User: The target is a DUF4296 domain-containing protein from the Bacteroidota/Chlorobiota group: MRIFLIIFSTLLFGCSKQKPVLSQADREFASIMVEVYLANGLANQLKNGNRDSFRNVLVYDILKNNDLDTMTFNRQIKKFEQNPEKFKLLYDTINRRLEVLRGNK

The starting design is an 87-residue minibinder: SNPDDNPFLLAVKYFAKKGNLPMLILIVGGVFGGDDAEELKAAASDPKKAKKAIKKILRKYAKKNPEVADVVDELIDLIDEIPDDDD

Modelled complex:
């Protein structure tokens, strides 16, 4: 009886890779990252001597307002870096939100 | 450059839309120096005075950068909507 082998082979070929999705926590993290990107862009307009200090003040305030410390924030970034497909979704979400902000003109 | 790509104006737009006056004070007070920035920092505990000081700095910025005057006018309108009284 070879029907079992045919069904098994069909299941192997019929399996599709499940696309990653952003959880609610990931989408909340995307909102924090939007603010961090704005802070980075703003700080890059300053002279090098003031750039890091100003960026750090803004980012620290952003994280504090979202009940995050820098260690937890960096750990979350590292988790995304280890999952390239999910990191792409995060990056696309951040960029989409920035595009909406620009287009509200 | 394009006003929509200006990192300062984009950051001000974002936090004004959220009504985050403390962050606006940090951004505007940190980007600009001089007497206007010191006036803003001194006004940080009074929302009415802080909004007035921010708008003064933004109007001066628009005067020096006329290509963004319309964008700045929109930002001033957003800032005006931020609550600054107990009614």
């Amino acid at each position: 009886m070879r029907i079992f082998l045919i069904i098994f082979s069909t299941l192997l070929f019929g399996c599709s890779k499940q696309k990653p999705v952003l959880s609610q926590a990931d989408r909340e993290f995307a909102s924090i990252m939007v603010e961090v990107y704005l802070a980075n862009g703003l700080a890059n307009q300053l002279k090098n001597g003031n750039r890091d200090s100003f960026r750090n003040v803004l980012v620290y305030d952003i994280l504090k307002n979202n009940d995050l410390d820098t260690m937890t924030f960096n750990r979350q970034i590292k988790k995304f870096e280890q999952n390239p497909e999910k990191f792409k979704l995060l990056y696309d979400t951040i960029n989409r939100r920035l595009e909406v902000l620009r287009g509200n003109k | 450059s394009n006003p929509d790509d200006n990192p300062f104006l984009l950051a001000v737009k974002y936090f004004a839309k959220k009504g985050n006056l403390p962050m606006l004070i940090l951004i505007v007070g940190g980007v600009f120096g001089g007497d206007d920035a010191e006036e803003l920092k001194a006004a940080a505990s009074d929302p009415k005075k802080a909004k007035k000081a921010i708008k003064k700095i933004l109007r001066k910025y628009a005067k020096k950068n006329p290509e963004v005057a319309d964008v700045v006018d929109e930002l001033i309108d957003l800032i005006d909507e931020i609550p600054d009284d107990d009614d």

Where do they meet?

Reply: The site is mostly helical. The binder's first helix lies against target V34, E35, L38, G41, L42, Q45, L101 and R102, while its second reaches target L42, F54 and D61. All structures here are computed, so every binding effect is a prediction rather than a measurement. Each candidate is built on and compared with the parent, the best design so far.

User: Binder L10, in the first helix, rests against target L38, L101 and R102. Describe the predicted binding consequence of L10→V or two.

Reply: Steep decline. Valine keeps only L101, and binder K13 loses its hold on that residue. The shorter side chain probably cannot span the patch that leucine covers.

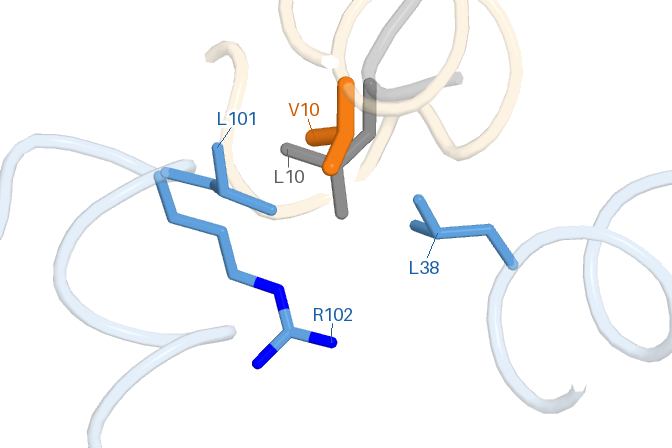
L10→V beside target L38, L101 and R102, with the old side chain gray, the new one orange and target residues blue. Only one of the repeated predictions is pictured each time, with dashes for its possible hydrogen bonds; only those that persist from model to model count as bonds in the text.

User: In the same helix, P7 touches target G41 and Q45, and F15 touches target E35. Are P7→Y and F15→R together tolerated without loss of affinity?

Reply: No, predicted affinity falls sharply. Tyrosine hydrogen-bonds to target Y37 and arginine forms a salt bridge with E35. However, binder L10 loses target L38, I27 loses target L42, and Y14 loses its hydrogen bond to E35. The new polar contacts may come at the expense of better existing ones.

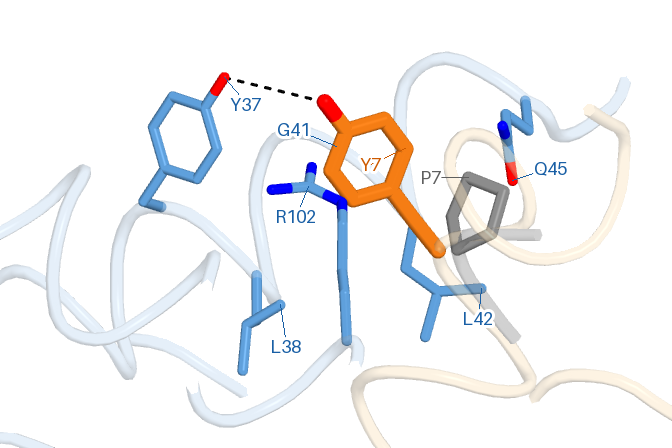
P7→Y near target Y37, G41, L42 and Q45.

User: Binder loop residue N6 grazes target Q45, just ahead of P7 on G41 and Q45. Is N6→Y with P7→A harmful or helpful to the complex?

Reply: Harmful, in the prediction. Tyrosine still only grazes Q45 and alanine keeps both of proline's partners, so the contacts do not explain the drop.

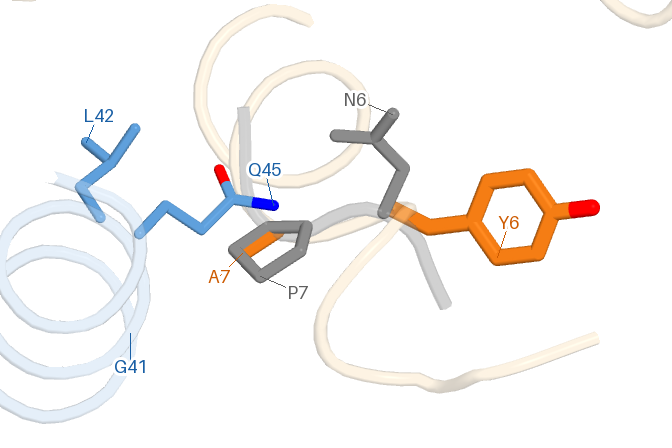
P7→A and N6→Y near target G41, L42 and Q45.

User: Binder loop residue D4 brushes target R102. K13, in the first helix, leans on target L101 and hydrogen-bonds to its backbone. How would you describe the impact of D4→E with K13→Y?

Reply: Strongly negative, the prediction suggests. Glutamate finds no stable partner, and tyrosine touches target L101 and K105 without the backbone bond. Losing that bond may matter, though the two effects cannot be separated.

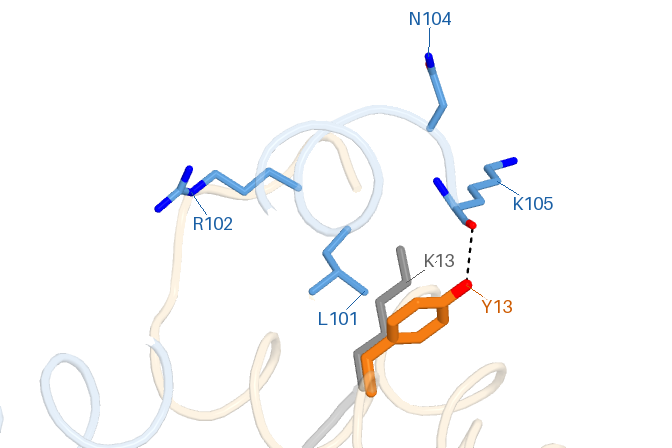
K13→Y near target L101, R102, N104 and K105.

User: The next candidate pairs P7→L with F15→L, replacing residues that touch target G41 and Q45, and E35, respectively. What is the binding consequence, briefly?

Reply: A large predicted decline. The binder has no reliable placement on the target, so there are no contacts to interpret, and either substitution could be responsible.

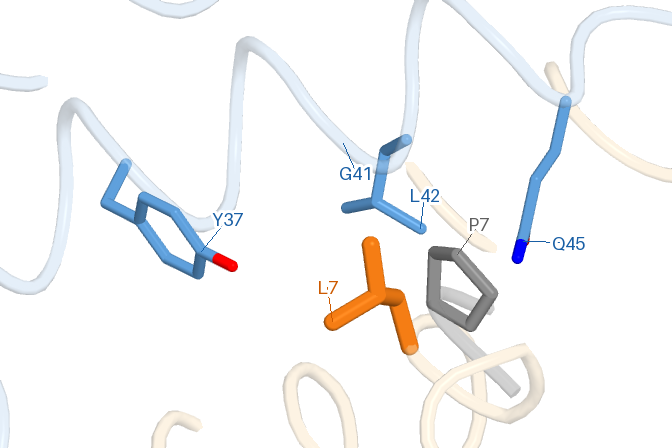
P7→L with target Y37, G41, L42 and Q45.

User: Binder L26, in the second helix, lies against target D61. Is L26→F tolerated?

Reply: No, predicted affinity is lost. The ring contacts target F54, V57 and L58, while binder V31 loses F54. A bulky residue here may compete with its neighbor for the same surface.

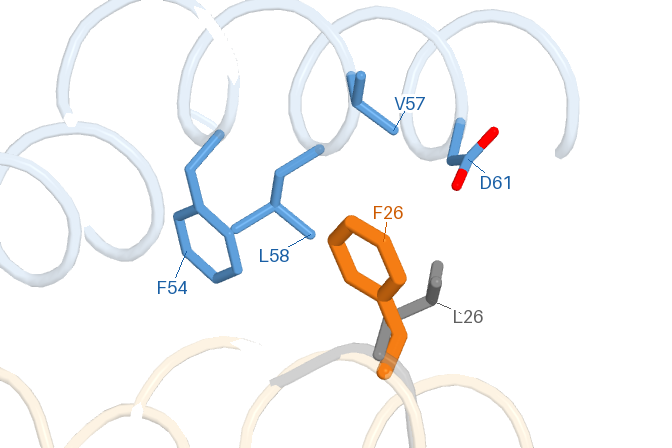
L26→F among target F54, V57, L58 and D61.

User: Is L10→F, at the binder position touching target L38, L101 and R102, harmful or helpful?

Reply: Very harmful, as modeled, and no dependable bound arrangement emerges. Since the smaller valine also fares badly, the patch probably selects for shape as well as hydrophobicity.

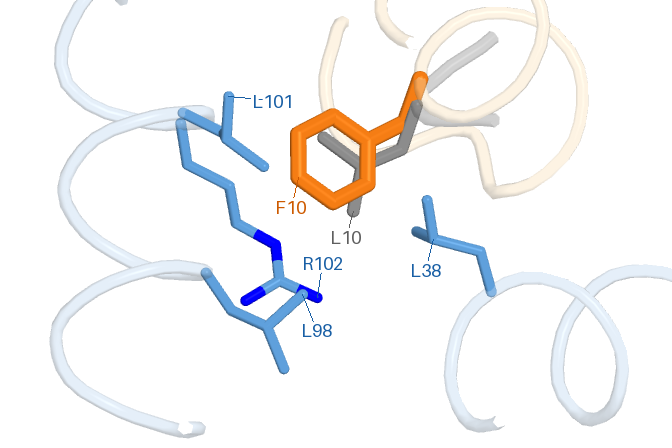
L10→F with target L38, L98, L101 and R102.

User: What is the impact of D4→E with L10→Q, replacing the light touch on target R102 and that same three-way leucine contact?

Reply: Most likely very negative, with the model unable to place the binder confidently. A polar amide would plausibly suit the target's leucines poorly, but glutamate may contribute too.

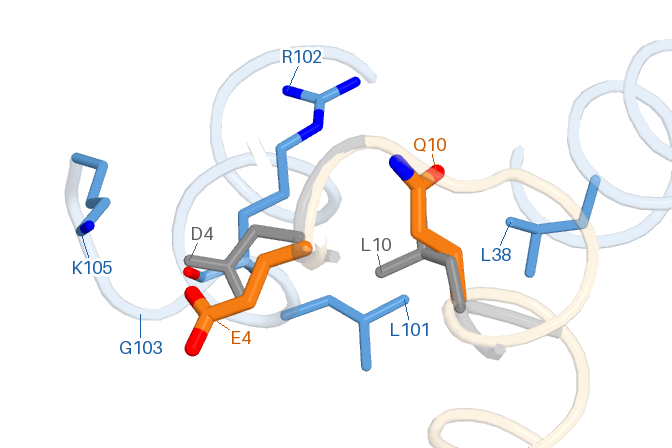
L10→Q and D4→E with target L38, L101, R102 and K105.

User: Binder D4 only skims target R102, and F32, in the second helix, has no consistent target contact. Sum up the predicted consequence of D4→H with F32→M.

Reply: Improvement. Histidine lies against R102 and hydrogen-bonds to its backbone, and binder L26 picks up target L58. Methionine makes no lasting contact. The histidine may secure this edge of the interface, although its effect is not isolated. This candidate becomes the parent, with both substitutions.

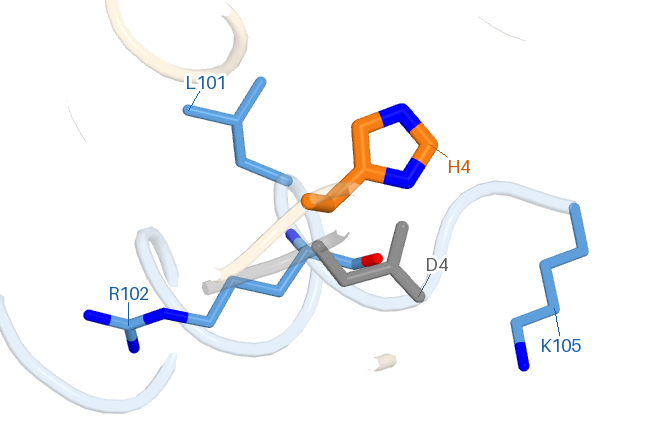
D4→H beside target L101, R102 and K105.

User: Binder L10 touches target L38, L101 and R102, and I27, in the second helix, touches target L42. Are L10→M and I27→E tolerated together?

Reply: No, predicted affinity drops steeply and the binding geometry is unresolved. Methionine may fit less snugly than leucine, and glutamate would put a charge against a hydrophobic surface. Either could account for it.

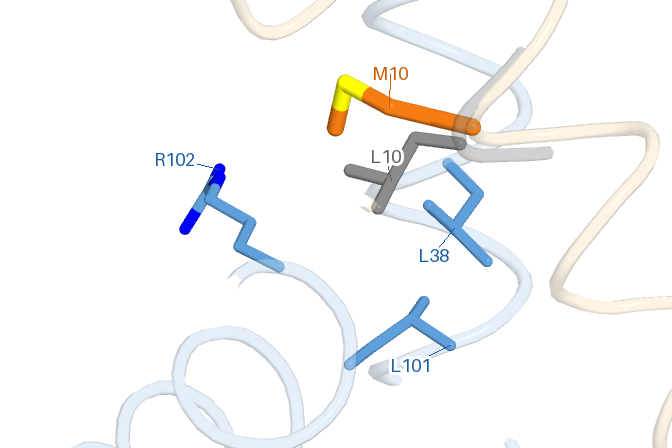
L10→M, laid onto the earlier design's pose, with target L38, L101 and R102.

User: In the binder's second helix, G30 is just within reach of target F54, and V31 contacts target L42 and F54. Is G30→F with V31→S harmful or helpful?

Reply: Markedly harmful, by prediction. The new phenylalanine meets F54, but serine only brushes valine's two partners. Lost packing or crowding by the ring could be the cause.

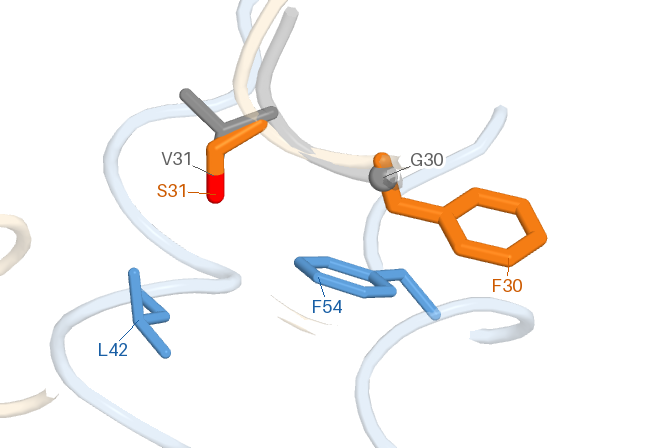
V31→S and G30→F near target L42 and F54.

User: Binder P22, in the second helix, and binder E38, in the third, have no persistent target contacts. How would you describe the impact of P22→N with E38→A?

Reply: Positive, most likely, according to the model. Neither new residue holds a target contact here, but binder K18 gains a salt bridge with target E35, while L26 loses target L58. The benefit may be indirect, perhaps a small shift in how the helices sit. Both substitutions pass into the new parent.

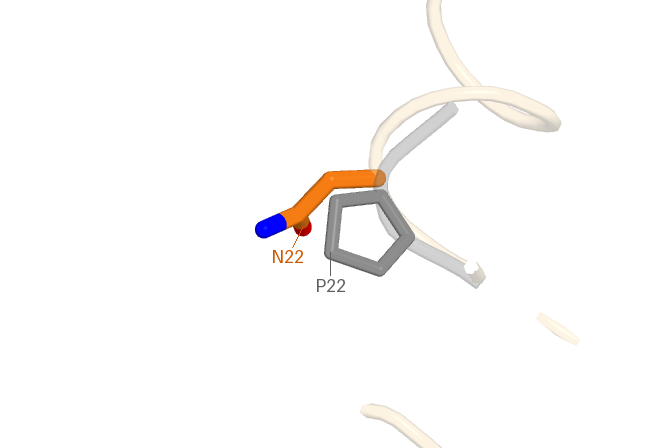
P22→N, with no target residue close enough to be drawn.

User: In this parent, binder V31 touches target F54. Describe the predicted binding consequence of V31→H.

Reply: None. Histidine contacts target L42 instead, and binder A11 loses a contact with L42. The exchange appears roughly even, so the parent keeps valine.

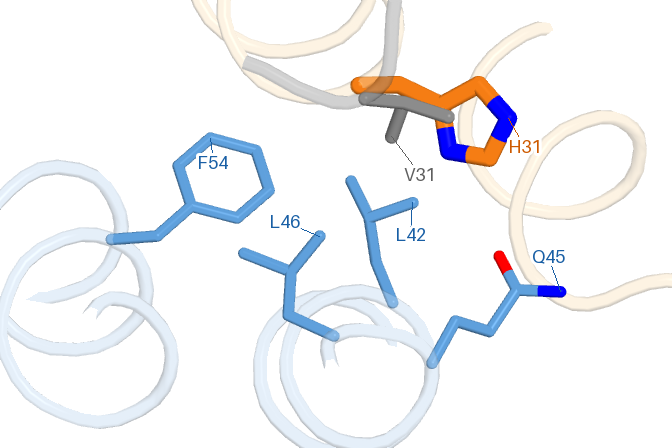
V31→H among target L42, Q45, L46 and F54.

User: In the binder's first helix, F8 sits on target L42 and F15 on target E35. Is F8→Y with F15→L tolerated?

Reply: No, a large loss of affinity is predicted, with no trustworthy pose. An added hydroxyl may suit L42 poorly. Yet every candidate that replaces F15 also fares badly, always alongside another substitution, so the cause stays open.

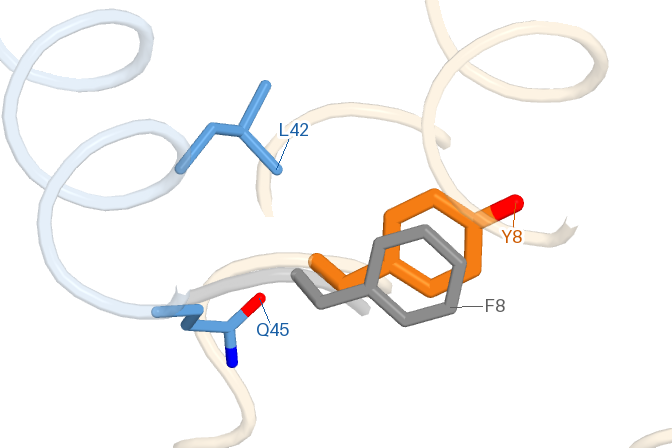
F8→Y with target L42 and Q45.

User: Binder L26 now contacts target V57 and D61. Is L26→P harmful or helpful?

Reply: Neither; the prediction is roughly neutral. Proline touches target L58, and binder V31 moves from target F54 to L42. Proline often disrupts helices, but this position seems to accept a compact residue more readily than phenylalanine's bulk. The parent keeps leucine.

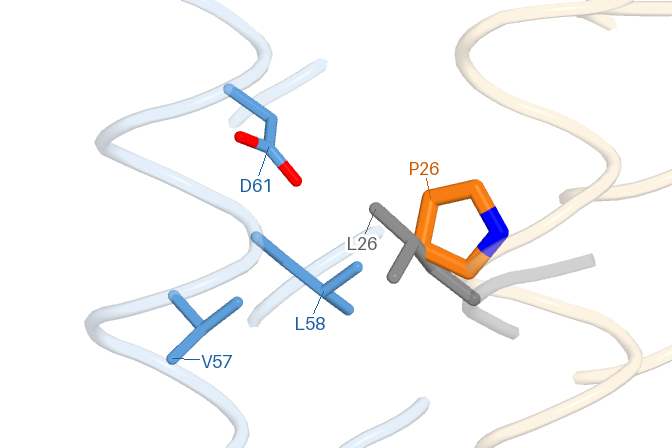
L26→P near target V57, L58 and D61.

User: Binder N20, in the loop between the first two helices, makes glancing contact with target N65. What is the impact of N20→S?

Reply: Most likely negligible in the modeled complex. Serine touches N65 just as lightly, suggesting that little depends on this contact. The parent is unchanged.

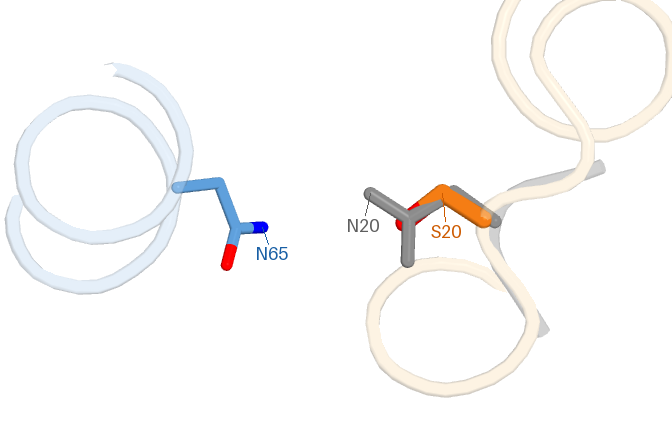
N20→S beside target N65.

User: Binder P7 still rests on target G41 and Q45. Give the predicted binding consequence of P7→I.

Reply: Improvement. Isoleucine keeps both contacts and adds target L38, which binder A11 now reaches too. Glycine has no side chain, so G41 probably leaves room for a branched hydrophobic group to reach L38. The alanine, leucine and tyrosine candidates all carry a second substitution, so they do not show how selective this position is. This candidate becomes the parent.

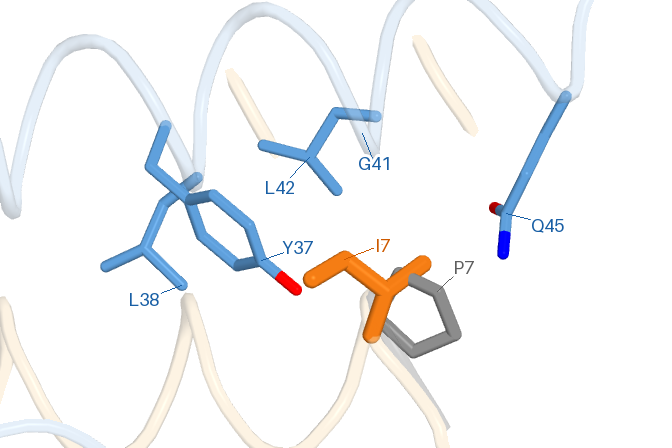
P7→I among target Y37, L38, G41, L42 and Q45.

User: Which design comes out best overall?

Reply: The one carrying D4→H, P7→I, P22→N, F32→M and E38→A: SNPHDNIFLLAVKYFAKKGNLNMLILIVGGVMGGDDAAELKAAASDPKKAKKAIKKILRKYAKKNPEVADVVDELIDLIDEIPDDDD

It is predicted to bind far better than the starting design, and its interface is modeled with confidence. In this complex, binder N22 also hydrogen-bonds to target D61.

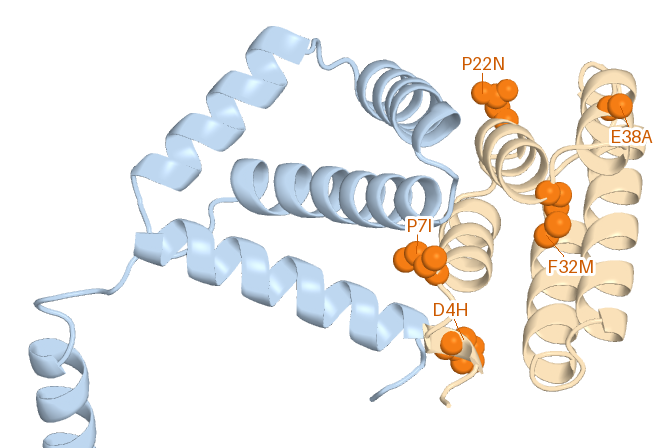
The whole final complex, with the target pale blue, the binder pale orange and side chains that differ from the start as orange spheres.

User: What does this target want from a binder?

Reply: The predictions favor a closely fitted hydrophobic core around target L38, L42 and L101. Leucine is preferred at binder position 10, where both valine and phenylalanine are costly, and isoleucine at position 7 extends the packing across target G41 to L38. Binder F8, A11 and I27 cover target L42, while Y14 lies across target V34, L38 and L101. In the second helix, M23, L26 and V31 cover the target surface from F54 to I62.

Around that core, the favored design has polar anchors. Binder H4 and K13 hydrogen-bond to the target backbone at R102 and L101, and D5 pairs with target R102. Y14 and K18 engage target E35, with F15 packed alongside.

The predictions leave some freedom for serine at binder position 20, proline at 26 and histidine at 31. They argue against resizing L10 or putting phenylalanine at 26. Less certainly, since the evidence comes from paired substitutions, they discourage replacing K13 or F15, or adding polarity at 8, 10 or 27. They also disfavor new contacts that displace existing packing.